User: The target is a hemerythrin domain-containing protein from Rhodocyclales: MRKLPLRLKHLSQEHRAALLLSAAGRDAMPQDDSDLPSFVKGVCTIFQQEMEPHFQEEERHVLPRLRELGRDDLADRTLAEHNQMRALITQMGEAPTSAMVRDFSTVLQGHVEFEEGVVWDVLESSRDLVLNEA
The starting binder is a nanobody: EVQLVESGGGLVQPGGSLRLSCVGSGRGFDKSIVGWYRQAPGQEPEFLARIFLEQFPEYADSVKGRFTISRDLAKSTVYLQMDYLKPEDTAVYYCNADDYRRDTDAWGQGTQVTVSS
Where do they meet?

Expert: On a helical face of the target. With the nanobody numbered sequentially, its CDR1 and CDR2 cover a nonpolar patch including the target's Leu20, Leu21 and Ile46, while CDR3 meets the target's charged Glu14, Arg16 and Glu50. All structures and outcomes here are computed predictions, untested by experiment. Each candidate is compared with the reference, the best design so far.

User: How does Y100H look for binding?

Expert: Poor; predicted binding deteriorates sharply. Tyr100 in CDR3 rests against the target's Glu14, Arg16 and Ala17, and its backbone hydrogen-bonds to that arginine. With histidine, the binder has no reliable placement. The smaller, more polar ring probably covers this stretch of helix less well.

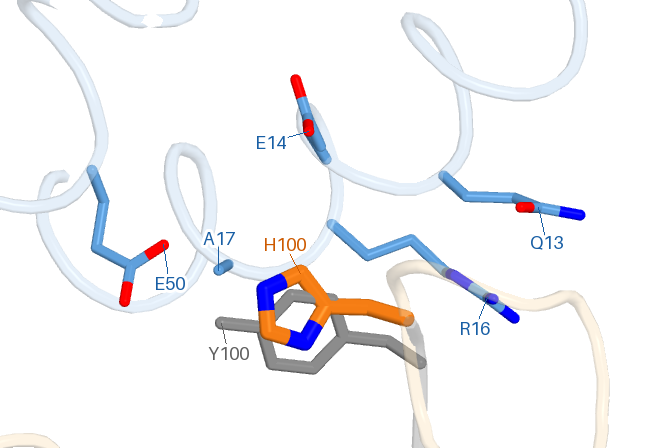
Y100H near the target's Glu14, Arg16 and Ala17, with the old side chain gray, the new one orange and target residues blue. Here and below, any dashes link polar atoms that lie close in one sampled model; the discussion ignores those that don't recur across predictions.

User: Does F56E make the binder stick better?

Expert: No, it makes predicted binding much worse. Phe56 in CDR2 lies among the target's Leu21, Ala24, Phe39, Gly42 and Val43. Glutamate leaves the docking uncertain, plausibly because it puts a charge in a greasy hollow with nothing to compensate for lost water.

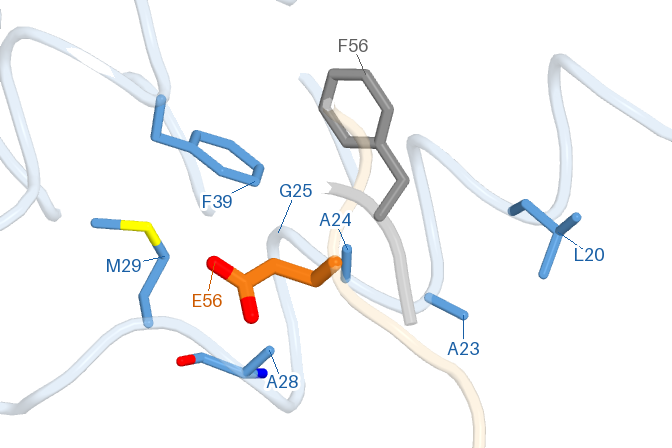
F56E laid onto the earlier pose, near the target's Leu20, Ala24 and Phe39.

User: What's the likely effect of L53K/R101F/D103A?

Expert: Likely a large loss in binding, with no dependable complex. In the reference, Leu53 of CDR2 touches the target's Ile46. In CDR3, Arg101 forms salt bridges with the target's Glu14 and Glu50, and Asp103 with its Arg16. The candidate adds charge at a nonpolar contact and removes it from polar ones, but the blame cannot be apportioned.

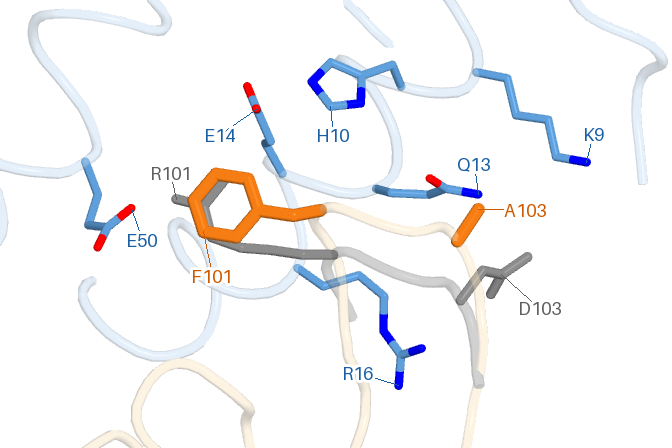
R101F and D103A near the target's Glu14, Arg16 and Glu50.

User: Rate R50H/E58G/D103E as positive, negative or null for affinity.

Expert: Strongly negative, most likely. In CDR2, Arg50 and Glu58 both lean on the target's Leu20, and Glu58 also on its Ala23. Histidine and glycine shorten that cover, while glutamate at binder position 103 keeps the charge facing the target's Arg16 but lengthens its reach. No clear pose emerges, and any of these could be responsible.

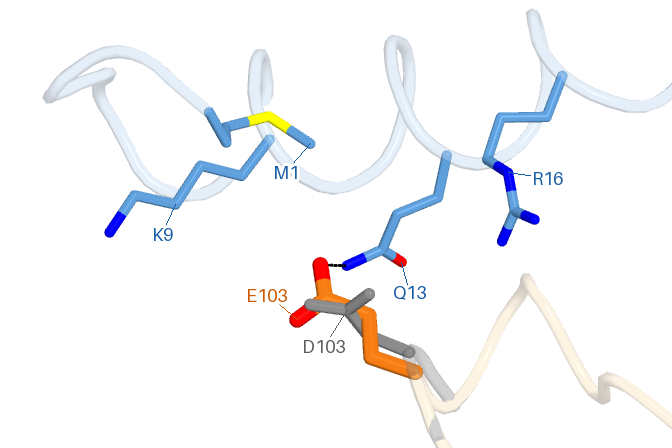
D103E near the target's Lys9, Gln13 and Arg16.

User: Does R50W/F52M/Y100W hurt binding?

Expert: Yes, it is predicted to hurt badly. Phe52 in CDR2 sits on the target's Ala17, Leu20 and Leu21, a surface adjoining or shared with the binder's Arg50 and Tyr100. The candidate fails to settle on the target. Two bulky tryptophans may crowd the site, or methionine may fit less well than a flat ring.

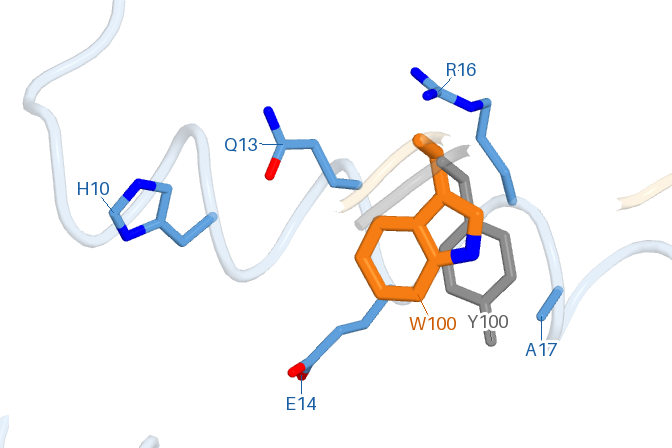
Y100W laid onto the earlier pose, near the target's Glu14, Arg16 and Ala17.

User: Consider Q55V. Does it raise, lower or preserve binding?

Expert: It lowers predicted binding steeply. Gln55 in CDR2 only grazes the target's Ala24, Ser38, Phe39 and Gly42, yet with valine the binder's position becomes uncertain. Such light contacts don't explain the loss; perhaps a side chain branched near the backbone disturbs the loop.

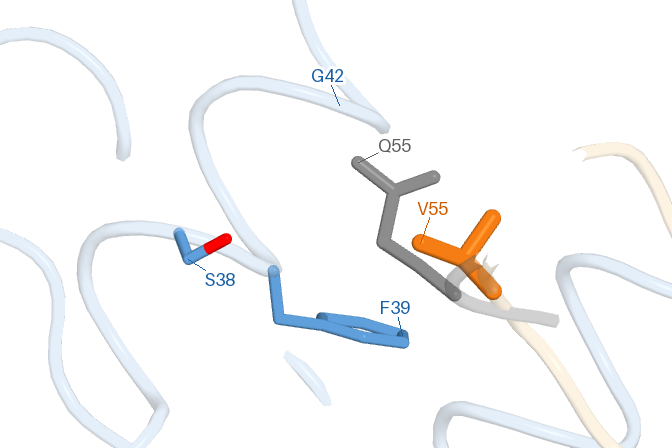
Q55V laid onto the earlier pose, near the target's Ser38, Phe39 and Gly42.

User: How does P57K look?

Expert: Promising: predicted binding improves, and this becomes the reference. Pro57 in CDR2 rests on the target's Ala28, whereas lysine merely brushes its Leu20 and Ala24. The new packing is elsewhere: the binder's Ile33, Phe52 and Gln55 reach the target's Ala17, Ile46 and Phe39, respectively. Removing proline's backbone constraint may let the loop seat better.

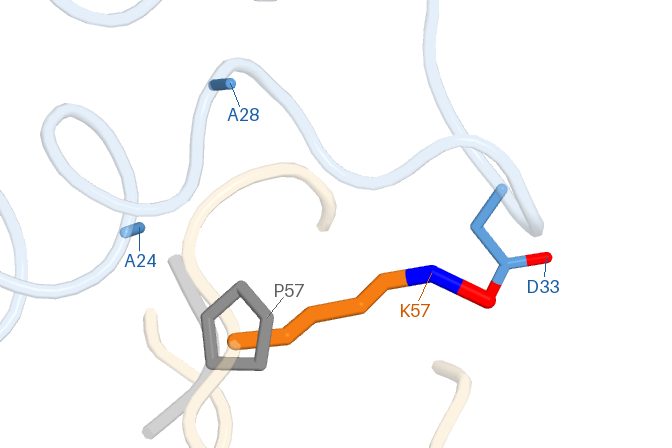
P57K near the target's Ala24, Ala28 and Asp33.

User: Would Q55L/Y59D/Y100I give a tighter hold?

Expert: No, the expected hold is far weaker, with no trustworthy pose. The binder's Gln55 now contacts the target's Phe39, while Tyr59 in CDR2 has no steady partner. The binder's Tyr100 lies along the target's Gln13, Glu14, Arg16 and Ala17 and hydrogen-bonds to its Glu50. Isoleucine lacks both ring and hydroxyl, making it a suspect, though it is not isolated here.

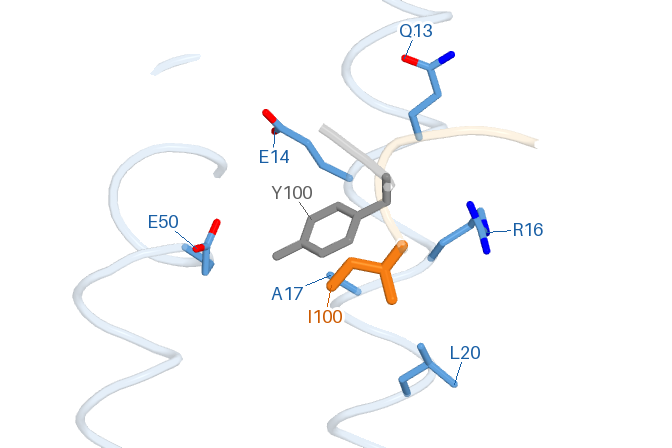
Y100I near the target's Gln13, Arg16, Ala17 and Glu50.

User: What is D98N/R101Q/D103G likely to do?

Expert: Likely a large loss in binding. In CDR3, Asp98 pairs with the target's Arg16, Asp103 with its Lys9 and Arg16, and Arg101 with its Glu50. Afterward, the binder's Asn98 and Gly103 hardly reach the target, and Gln101 offers a hydrogen bond to the target's Glu50 in place of the salt bridge. Backbone hydrogen bonds from binder positions 100 and 101 to the target's Gln13 also vanish. Neutralizing the loop probably loosens it, though no single replacement can be blamed.

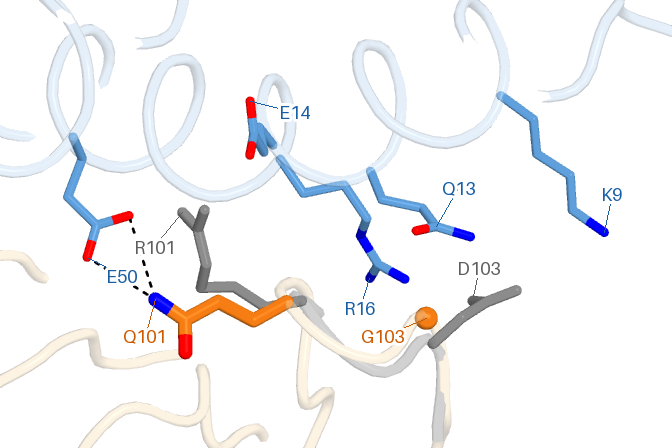
R101Q and D103G near the target's Lys9, Gln13, Arg16 and Glu50.

User: Is K57W/Y59M/R101E positive, negative or null for affinity?

Expert: Positive, most likely, and all three carry forward into the reference. The binder's Trp57 lies against the target's Asp27 and Ala28, where lysine made little contact, and Met59 gains a backbone hydrogen bond to that aspartate. The binder's Glu101 keeps its backbone bond to the target's Gln13 but faces a like charge in the target's Glu50, which now pairs with Lys31 of CDR1. The gains apparently outweigh that repulsion and some lost contacts, including the binder's Phe52 on the target's Ile46. Credit belongs to the set.

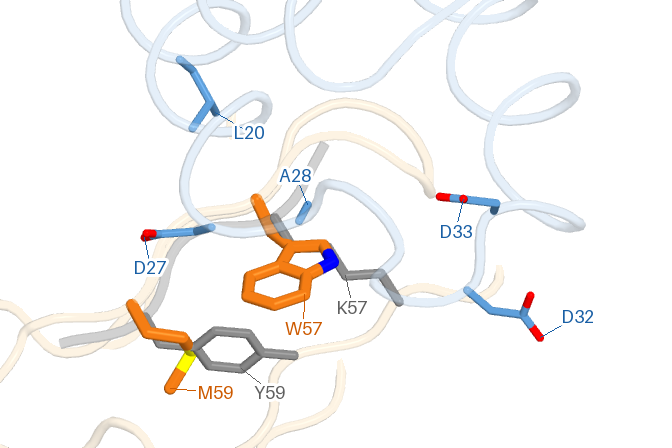
K57W and Y59M near the target's Leu20, Asp27 and Ala28.

User: Does F52W hurt binding?

Expert: No, it is predicted to help, and the reference now includes it. The binder's Phe52 covers the target's Ala17 and Leu20; tryptophan keeps both and extends to its Ile46 and Glu50. The larger ring seems to span the neighboring helices better, although the binder's Gln55 loses a hydrogen bond to the backbone of the target's Ser38.

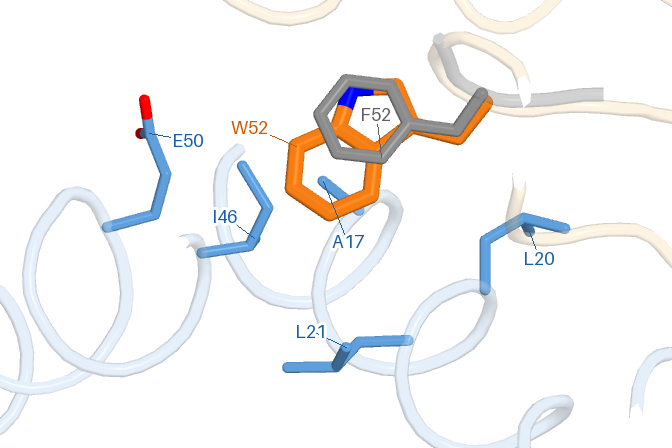
F52W near the target's Ala17, Leu20, Ile46 and Glu50.

User: Consider I33D. Is binding raised, lowered or preserved?

Expert: Lowered greatly, by prediction. Ile33 in CDR1 nestles against the target's Arg16 and Leu20. Aspartate might seem a partner for that arginine, but no convincing complex forms. The position probably needs nonpolar bulk against the leucine more than it needs a charge.

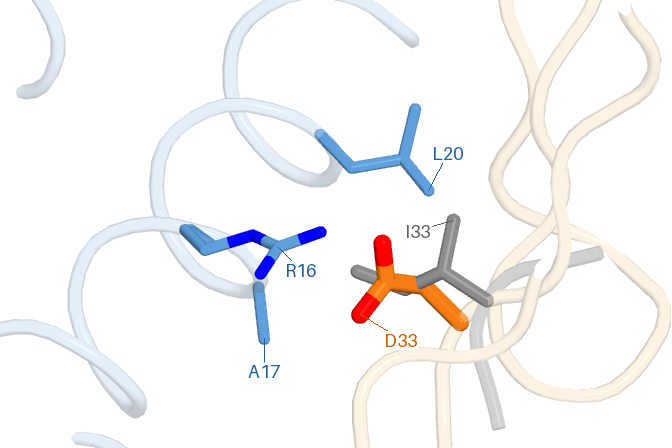
I33D near the target's Arg16, Ala17 and Leu20.

User: How does M59I look for binding?

Expert: Unremarkable, with predicted binding about unchanged, so methionine stays. The binder's Ile59 makes the same hydrogen bond to the target's Asp27 as Met59. That bond uses the binder's backbone, which likely explains the tolerance.

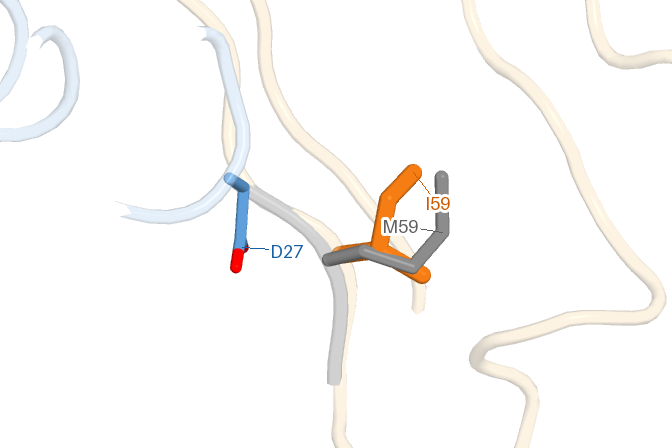
M59I beside the target's Asp27.

User: Does M59H make it stick better?

Expert: No, modelled binding stays roughly where it is, and the reference stands. The binder's His59 also keeps the backbone bond to the target's Asp27, suggesting that a polar ring serves here about as well as a nonpolar chain.

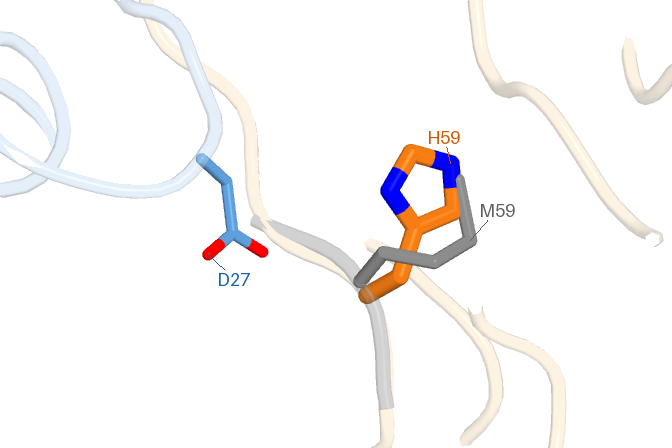
M59H beside the target's Asp27.

User: What's the likely effect of W57P?

Expert: Likely a loss in binding. The binder's Trp57 covers the target's Asp27 and Ala28, while the restored proline reaches only the alanine. Less coverage may matter, but since lightly touching lysine also beats proline in the earlier comparison, backbone restriction may contribute too.

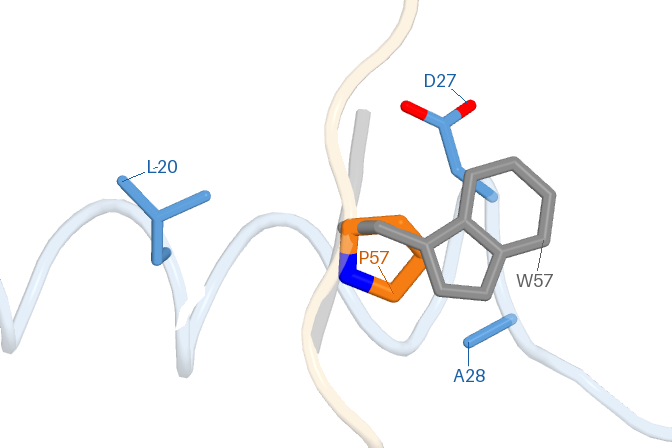
W57P near the target's Leu20, Asp27 and Ala28.

User: Rate I33P as positive, negative or null.

Expert: Strongly negative, most likely. The binder's Ile33 contacts the target's Arg16 and Leu20, and with proline the docking is unresolved. Proline is nonpolar but shorter and lacks a backbone NH, so it may both miss the leucine and distort the end of CDR1.

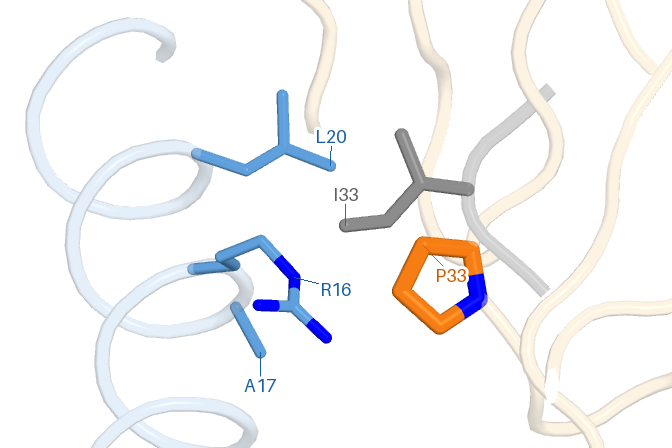
I33P near the target's Arg16, Ala17 and Leu20.

User: Does L53P hurt binding?

Expert: Yes, severely, according to the prediction. The binder's Leu53 meets the target's Ile46, and the proline candidate finds no well-defined position. It plausibly sacrifices that contact and bends the loop carrying the binder's Trp52 and Phe56.

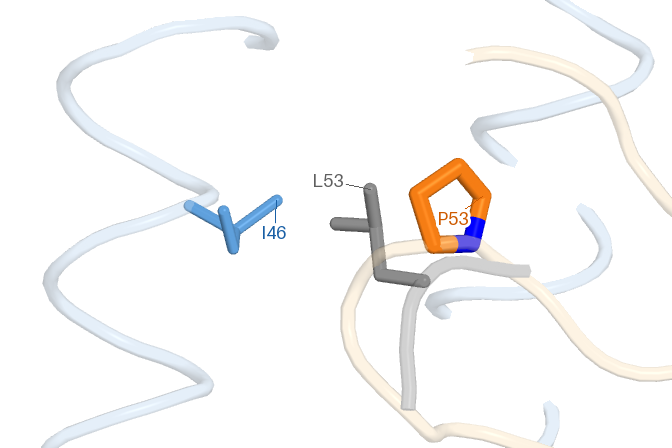
L53P laid onto the earlier pose, beside the target's Ile46.

User: Consider I33Q/R50F/W57F. Does it raise, lower or preserve binding?

Expert: It lowers expected binding sharply, leaving no credible pose. The binder's Ile33 and Arg50 both touch the target's Leu20, and Trp57 covers its Asp27 and Ala28. Polar glutamine is a suspect, given the other results at binder position 33, but either phenylalanine could contribute.

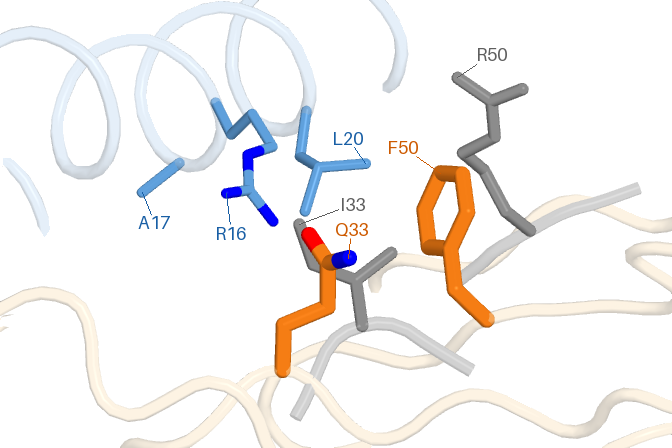
I33Q and R50F near the target's Arg16, Ala17 and Leu20.

User: Which design is best overall?

Expert: The reference carrying F52W/P57W/Y59M/R101E, which has a confidently modelled interface and far better predicted binding than the start.
Its sequence is: EVQLVESGGGLVQPGGSLRLSCVGSGRGFDKSIVGWYRQAPGQEPEFLARIWLEQFWEMADSVKGRFTISRDLAKSTVYLQMDYLKPEDTAVYYCNADDYERDTDAWGQGTQVTVSS

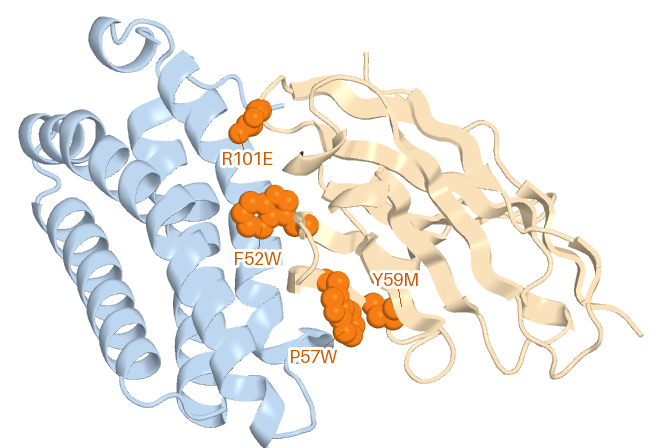
The whole final complex, with the target pale blue, the binder pale orange and side chains that differ from the start as orange spheres.

User: What does this target want from a binder?

Expert: The predictions favor nonpolar cover over the target's Ala17, Leu20, Leu21, Val43 and Ile46, supplied by the binder's Ile33, Trp52, Leu53 and Phe56. Beside that core, they favor the binder's Tyr100 along the target's Gln13 to Ala17, and Trp57 over its Asp27 and Ala28. Binder position 59 contributes through its backbone and accepts methionine, isoleucine or histidine.

Around the rim, the best design pairs charges: the binder's Asp98 and Asp103 with the target's Arg16, Asp103 also with its Lys9, and the binder's Lys31, Glu58 and Lys64 with the target's Glu50, Arg26 and Asp27, respectively. No candidate tests these pairs singly, and a positive charge at binder position 101 appears dispensable.

The predictions argue against acidic side chains at binder positions 33 and 56, proline at 33, 53 or 57, valine at 55 and histidine at 100. Replacing the binder's Arg50 or its CDR3 aspartates also looks risky, though that evidence comes only from combined replacements.